The target was the DUF2383 domain-containing protein from Arcticibacter.

Target sequence: MILQMNNDETSKELSAIEKLLSYSLEEVSIFDKLAEDKTSGKFRSTFARYSFLREQHAMSIKFYLRSRGLCLKKVSEGLTKQNGHSWKELKAALERSDYDAIARITGQAADTTVTLYEDALKNALTTDASMYKMLSEHLQQIRKMNTYAS

Starting nanobody, numbered sequentially along its chain like the target: EVQLVESGGGLVQPGGSLRLSCAASGRISSTGDMGWYRQAPGKGRELVAGIVVRSGYPGYADSVKGRFTISRDNAKNTLYLQMNSLRPEDTAVYYCAFWGFNSVVVGRDGNDYWGQGTLVTVSS

Computed backbone of the complex, before any changes:
């Protein structure tokens, strides 16, 4: 069975897991680019480590969905639009070494990731124990990285 | 236009090993994933292993974890599946696949490409 976003033209919203995967793929792309960008300065290694972790998480989610015969439609551009402005702001803050702005924006990005995981975990709690376990392990790793870095 | 051609299948005794290859003719996008599926007689298609093209990060089905290793040679544009400790239940036609970074959609505009398959038989 191949999972598609609802075929009904009146129901176009992404499920919690689809939103999480979409945002995770965006995080991987953006932080990979920032890790290679010299304007990121001392944050290049942190961005690389975060990007690698999120790529591992995204691959695990994709693998899980594919193993169940589930398939995502092309990812919503709405999530990309919502986050595109914040990434431009982060790049500007890096260029001017505004460490307070860098901390605020990366913190907001991390909070968004945690919120998306929590939403997906609520859905999985009563319906899919394997997914619940996988997502819980991801969230634990993210929280450990954030706590260690702060 | 991408063609995927699998090779390396054959007959092997339980506990044996085989290495499958998937040669790509054409450009594989670095933003995608590649993987191996298998289909046993009378059963549905099962994802076995996947790999992120850009980074080489792998994923495995629980049934093969620890026994199979997926890898890719960028210079040869070739995907590999090293299968060790083979069991009769690994008997299947194995298919190479490619799909896009942000999509798992199968259909008219999908990013999925499939090979024709290579048969692996593990005799009991």
């Amino acid at each position: 069975m191949i999972l598609q976003m609802n075929n009904d033209e009146t129901s176009k919203e992404l499920s919690a897991i689809e939103k999480l995967l979409s945002y995770s793929l965006e995080e991987v792309s953006i932080f990979d680019k920032l890790a290679e960008d010299k304007t990121s300065g001392k944050f290049r290694s942190t961005f690389a480590r975060y990007s690698f972790l999120r790529e591992q998480h995204a691959m695990s989610i994709k693998f899980y969905l594919r193993s169940r015969g589930l398939c995502l439609k092309k990812v919503s551009e709405g999530l990309t639009k919502q986050n595109g402005h914040s990434w431009k702001e982060l790049k500007a803050a890096l260029e001017r070494s505004d460490y307070d702005a860098i901390a605020r924006i990366t913190g907001q990005a991390a909070d968004t990731t945690v919120t998306l995981y929590e939403d997906a975990l609520k859905n999985a709690l009563t319906t899919d124990a394997s997914m619940y376990k996988m997502l819980s392990e991801h969230l634990q790793q993210i929280r450990k990285m954030n706590t260690y870095a702060s | 236009e991408v063609q995927l051609v699998e090779s390396g299948g054959g007959l092997v005794q339980p506990g044996g090993s085989l290495r499958l290859s998937c040669a790509a003719s054409g450009r594989i996008s670095s933003t995608g994933d590649m993987g191996w599926y298998r289909q046993a007689p009378g059963k549905g298609r099962e994802l076995v292993a996947g790999i992120v093209v850009r980074s080489g990060y792998p994923g495995y089905a629980d049934s093969v974890k620890g026994r199979f290793t997926i890898s890719r040679d960028n210079a040869k544009n070739t995907l590999y599946l090293q299968m060790n400790s083979l069991r009769p239940e690994d008997t299947a036609v194995y298919y190479c696949a490619f799909w896009g970074f942000n999509s798992v959609v199968v259909g008219r505009d999908g990013n999925d490409y499939w090979g024709q398959g290579t048969l692996v038989t593990v005799s009991s």

Every structure and binding outcome came from computation, not measurement.

## Variant 1

The binder with T31R, V52L and G100P was predicted to bind more strongly than the starting design and became the parent. Where Thr31 had made no steady contact, Arg31 in CDR1 formed salt bridges with target Asp32 and Glu55. In CDR2, the longer Leu52 kept valine's contact with target Met59 and added Glu55 and Gln56. CDR3 position 100 made no steady contact before or after. The pose shifted, and binder Ser55 lost its hydrogen bond to target Glu55, a cost that the new charge pairing and packing may have outweighed.

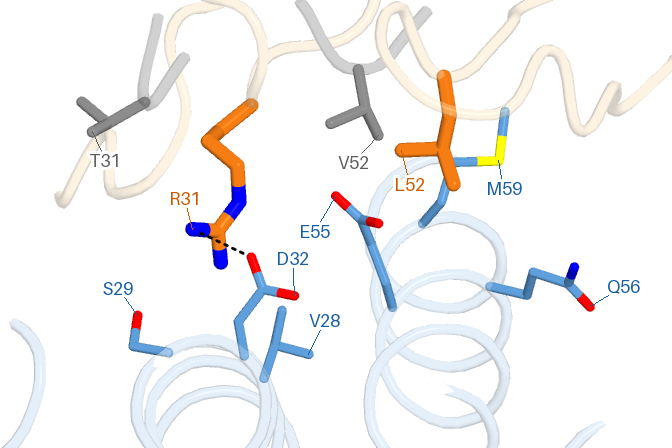
V52L and T31R near target Asp32, Glu55 and Met59, with old side chains gray, new ones orange and target residues blue. Here and below, any dashes link polar atoms that lie close in one sampled model; the text counts only contacts that most of the models share.

## Variant 2

D33S, I51R and L52G were predicted to strongly disfavor complex formation. No reliable pose emerged. In the parent, Asp33 formed salt bridges with target Lys62 and Arg66, while Leu52 packed against target Met59 and Ile51 grazed it. Serine lacks the charge and glycine the side chain, so both anchors were probably lost.

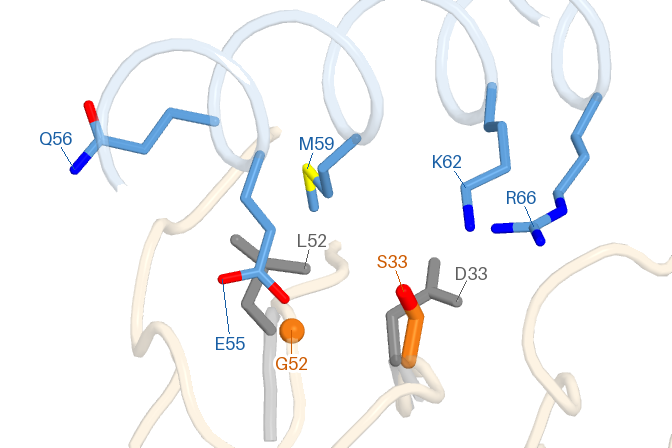
D33S and L52G laid onto the parent's pose, near target Met59, Lys62 and Arg66.

## Variant 3

Predicted affinity with V104I, V105E and R108P was essentially unaltered, and the parent was retained. In CDR3, the larger Ile104 firmed up valine's light contacts with target Leu72 through Val75 and reached Leu21. Glu105 brushed target Leu72, as valine had, and also Arg66, while position 108 remained without a steady partner. The added packing brought no net gain in this combination.

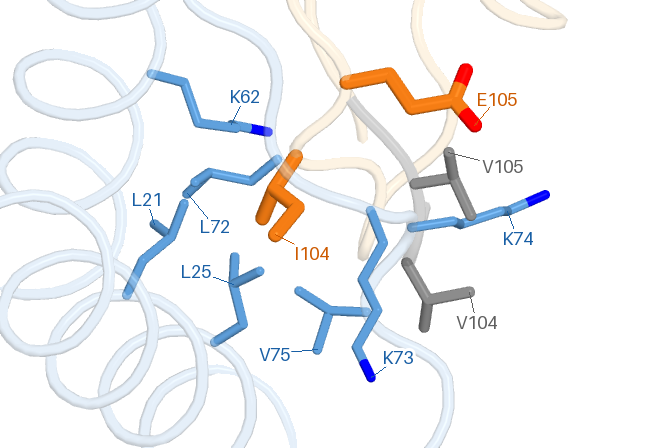
V104I and V105E near target Leu21 and Leu72, with the parent laid onto the new pose.

## Variant 4

R54G, V104P and V106P gave a far weaker predicted binder than the parent. Its placement was uncertain. Glycine removed the CDR2 arginine that had paired with target Asp32 and Glu55 and rested against Phe52. The prolines replaced valines beside target Leu72 and may have distorted the CDR3 backbone.

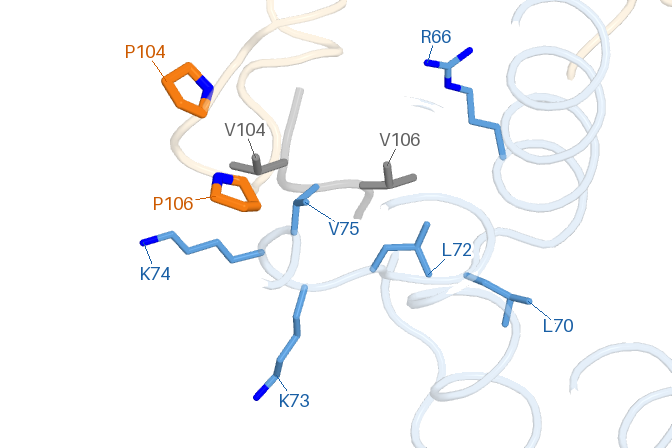
V104P and V106P laid onto the parent's pose, near target Leu72 through Val75.

## Variant 5

R31Q, I51F, G59Y and F101M were expected to hinder complex formation severely. The complex could not be modelled reliably. Neutral glutamine could not keep Arg31's salt bridges, and methionine replaced a ring that had lain against target Leu25 and Val28. Aromatic residues at binder positions 51 and 59, both previously skimming target Met59, may also have caused crowding.

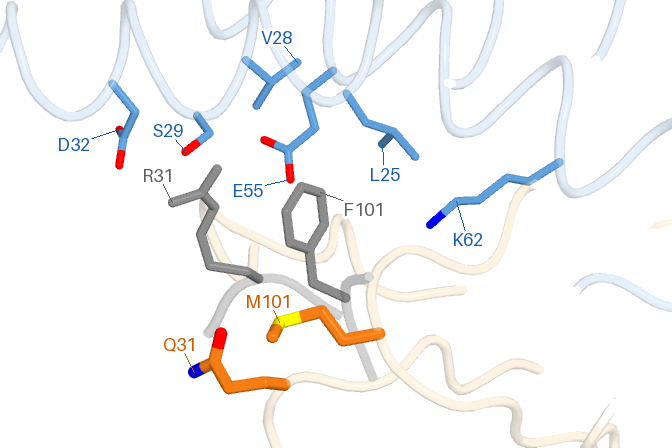
F101M and R31Q near target Leu25, Val28, Asp32 and Glu55.

## Variant 6

Predicted affinity with R31V, Y57F, N102V and R108H was badly compromised. No dependable pose was found. Valine offered no polar partner to target Asp32 and Glu55, while Phe57 kept the ring that had met target Gln56 and Met59 but lacked its hydroxyl. Binder Asn102 had only grazed target Leu25, and Arg108 had no steady contact to lose.

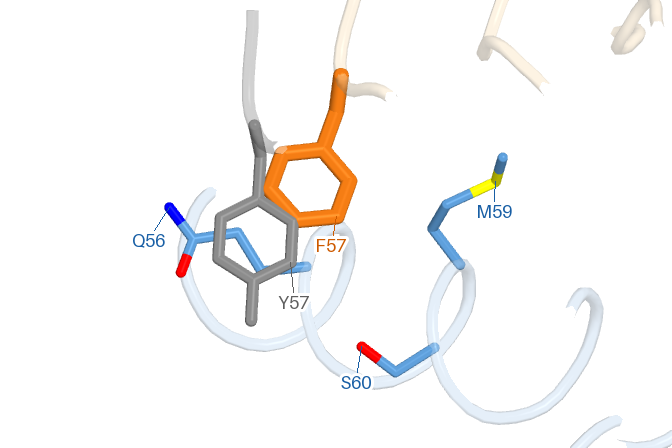
Y57F near target Gln56, Met59 and Ser60.

## Variant 7

The binder with Y57R, R108L and D109S was predicted to bind far more weakly than the parent. It could not be placed with confidence. Of the three replaced residues, only Tyr57 had steadily touched the target, suggesting that flexible, charged arginine substituted poorly for a ring against target Gln56 and Met59. Indirect effects on CDR3 remained possible.

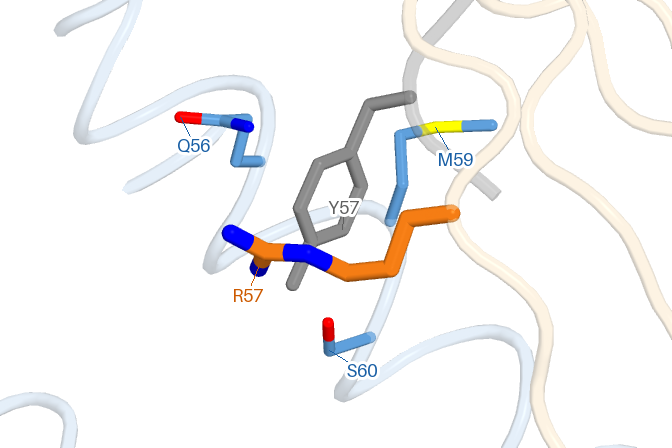
Y57R near target Gln56, Met59 and Ser60.

## Variant 8

R31S, F101V and V106L were computed to strongly disfavor complex formation. The short Ser31 lost both salt bridges, and Val101 traded phenylalanine's packing against target Leu25 and Val28 for faint contacts with Lys73 and Lys74. Position 106 moved from target Leu72 to Leu14 and Leu70. In the shifted pose, binder Leu52 and Arg54 also lost their packing against target Gln56 and Phe52, respectively.

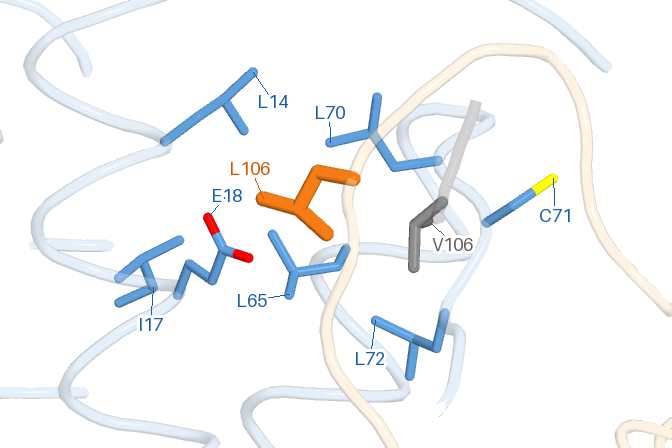
V106L near target Leu14, Leu70 and Leu72, with the parent laid onto the new pose.

## Variant 9

Predicted affinity fell sharply with R31I, L52R and W99Y. The binding mode was unresolved. Isoleucine removed the charge facing target Asp32 and Glu55, arginine introduced one beside hydrophobic target Met59, and tyrosine shrank the ring that had lain against target Arg66. Their effects could not be separated.

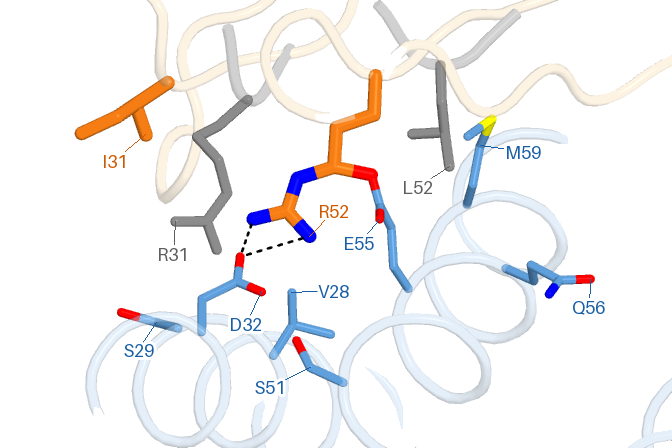
L52R and R31I near target Asp32, Glu55 and Met59.

## Variant 10

P58L, N102V, V106F and R108S produced a much weaker predicted binder. No trustworthy pose resulted. In the parent, Val106 packed against target Leu72, Pro58 and Asn102 lightly touched target Met59 and Leu25, respectively, and Arg108 had no steady partner. These modest contacts did not explain so large a loss.

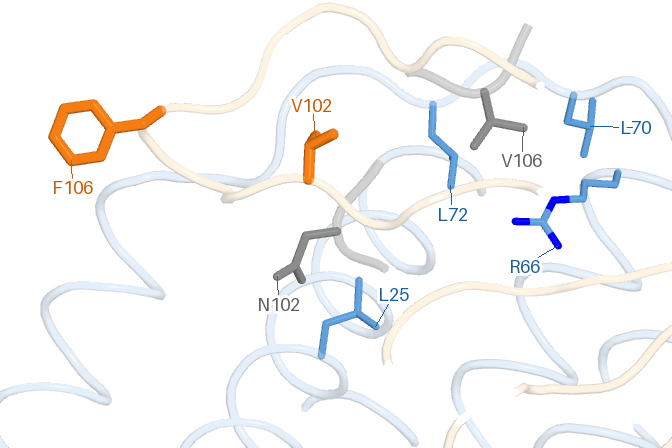
V106F and N102V laid onto the parent's pose, near target Leu25 and Leu72.

## Variant 11

D33E, Y57W, F101K and N102R were predicted to impair complex formation greatly. The pose was again uncertain. Lys101 and Arg102 put positive charges where CDR3 had faced nonpolar target Leu25. Glu33 and Trp57 preserved charge and aromaticity, respectively, but may have been too large for the parent's contacts.

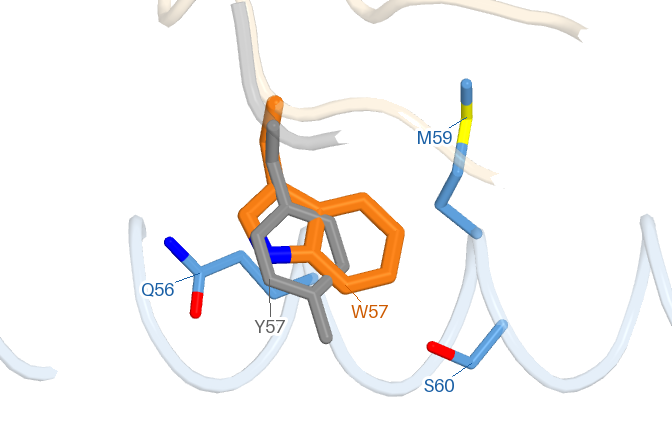
Y57W near target Gln56, Met59 and Ser60.

## Variant 12

Computed affinity with L52R, Y57N, V104W and V106W was severely compromised. No convincing complex emerged. Polar side chains replaced two that had covered target Met59, and bulky tryptophans replaced the valines beside target Leu72. Lost packing and crowding were both plausible causes.

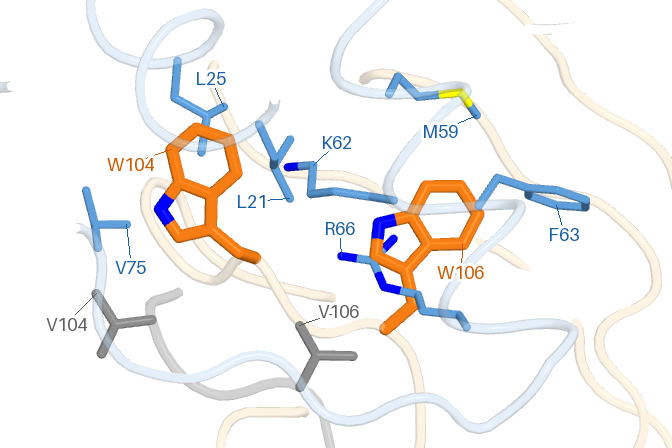
V104W and V106W laid onto the parent's pose, near target Leu21, Lys62 and Arg66.

## Variant 13

The binder with R31H, V53I, V104I and G107S was predicted to bind more strongly than the parent, still variant 1, and replaced it. His31 exchanged arginine's salt bridges for a hydrogen bond to target Asp32, so those bridges appeared dispensable here. Ile53, like valine, made no steady contact. Ile104 still touched the target only lightly, now reaching Glu18, Ser22 and Leu25, and Ser107 brushed target Lys73 as well as Cys71. The gain may have been indirect, since binder Arg54 acquired hydrogen bonds to target Ser51 and packing against Glu55.

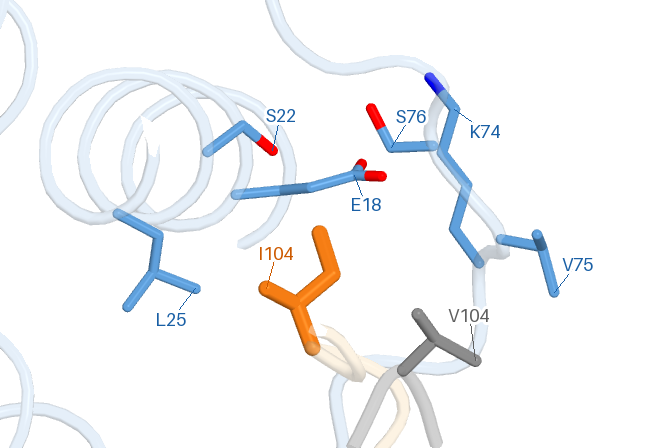
V104I near target Glu18, Ser22, Leu25 and Lys74.

## Variant 14

S30Y, W99H, F101V and R108V were predicted to favor complex formation and were carried forward. Val108 packed against target Cys71 and Lys73, in a loop that arginine had only skimmed. His99 preserved tryptophan's contact with target Arg66, and Tyr30 newly grazed target Asp32 and Glu55. Val101 gave up phenylalanine's packing, merely brushing target Leu25 and Lys62. As the pose shifted, binder His31 gained packing against target Asp32 and a hydrogen bond to Glu55, and binder Asp33 met target Met59. Together these gains probably outweighed the lost ring.

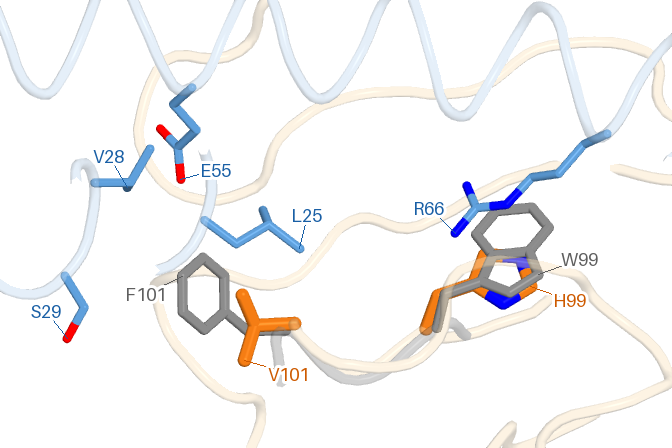
F101V and W99H near target Leu25, Val28 and Arg66.

## Variant 15

Predicted affinity dropped steeply with D33L, S103T, I104P and V108L. No reliable pose remained. Leucine could not sustain Asp33's salt bridges with target Lys62 and Arg66. Binder Ser103 and Ile104 had made backbone hydrogen bonds with that arginine, which proline's rigid geometry may have disturbed. Leu108 lengthened the side chain that had met target Cys71 and Lys73.

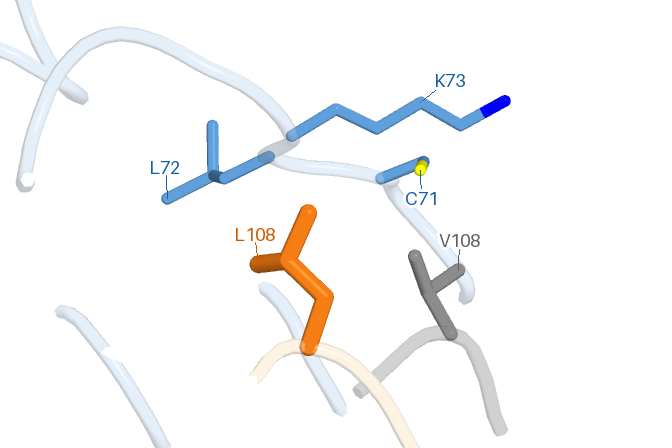
V108L laid onto the parent's pose, near target Cys71, Leu72 and Lys73.

## Final design and target preferences

Variant 14 was best overall, with a confidently modelled interface and far better predicted binding than the starting design.

Final sequence: EVQLVESGGGLVQPGGSLRLSCAASGRISYHGDMGWYRQAPGKGRELVAGILIRSGYPGYADSVKGRFTISRDNAKNTLYLQMNSLRPEDTAVYYCAFHPVNSIVVSVDGNDYWGQGTLVTVSS

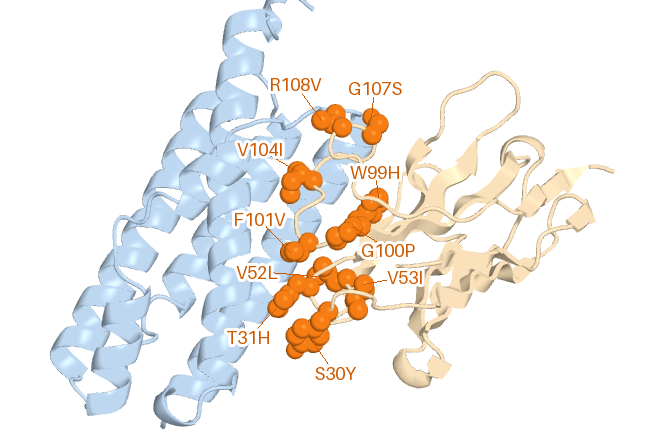
The final complex, with the target pale blue, the binder pale orange and side chains that differ from the start as orange spheres.

No mutation was tested alone, so preferences at single positions were inferred. Along the target's helices, the predictions favored complementary polar groups: binder His31 and Arg54 against target Asp32 and Glu55, and binder Asp33 against target Lys62 and Arg66. They also favored aliphatic Leu52 and aromatic Tyr57 over target Gln56 and Met59. Framework Leu47, never varied, lay against target Phe63, Arg66 and Ser67.

In CDR3, the predictions favored a ring such as His99 against target Arg66, and branched hydrophobic residues (Ile104, Val105, Val106 and Val108) along that arginine and the target's Leu70–Lys73 loop. They disfavored combinations that replaced binder Asp33, Arg54 or Tyr57, put glutamine, serine or an aliphatic residue at 31, placed glycine or arginine at 52, or introduced proline or large aromatics at 104 and 106.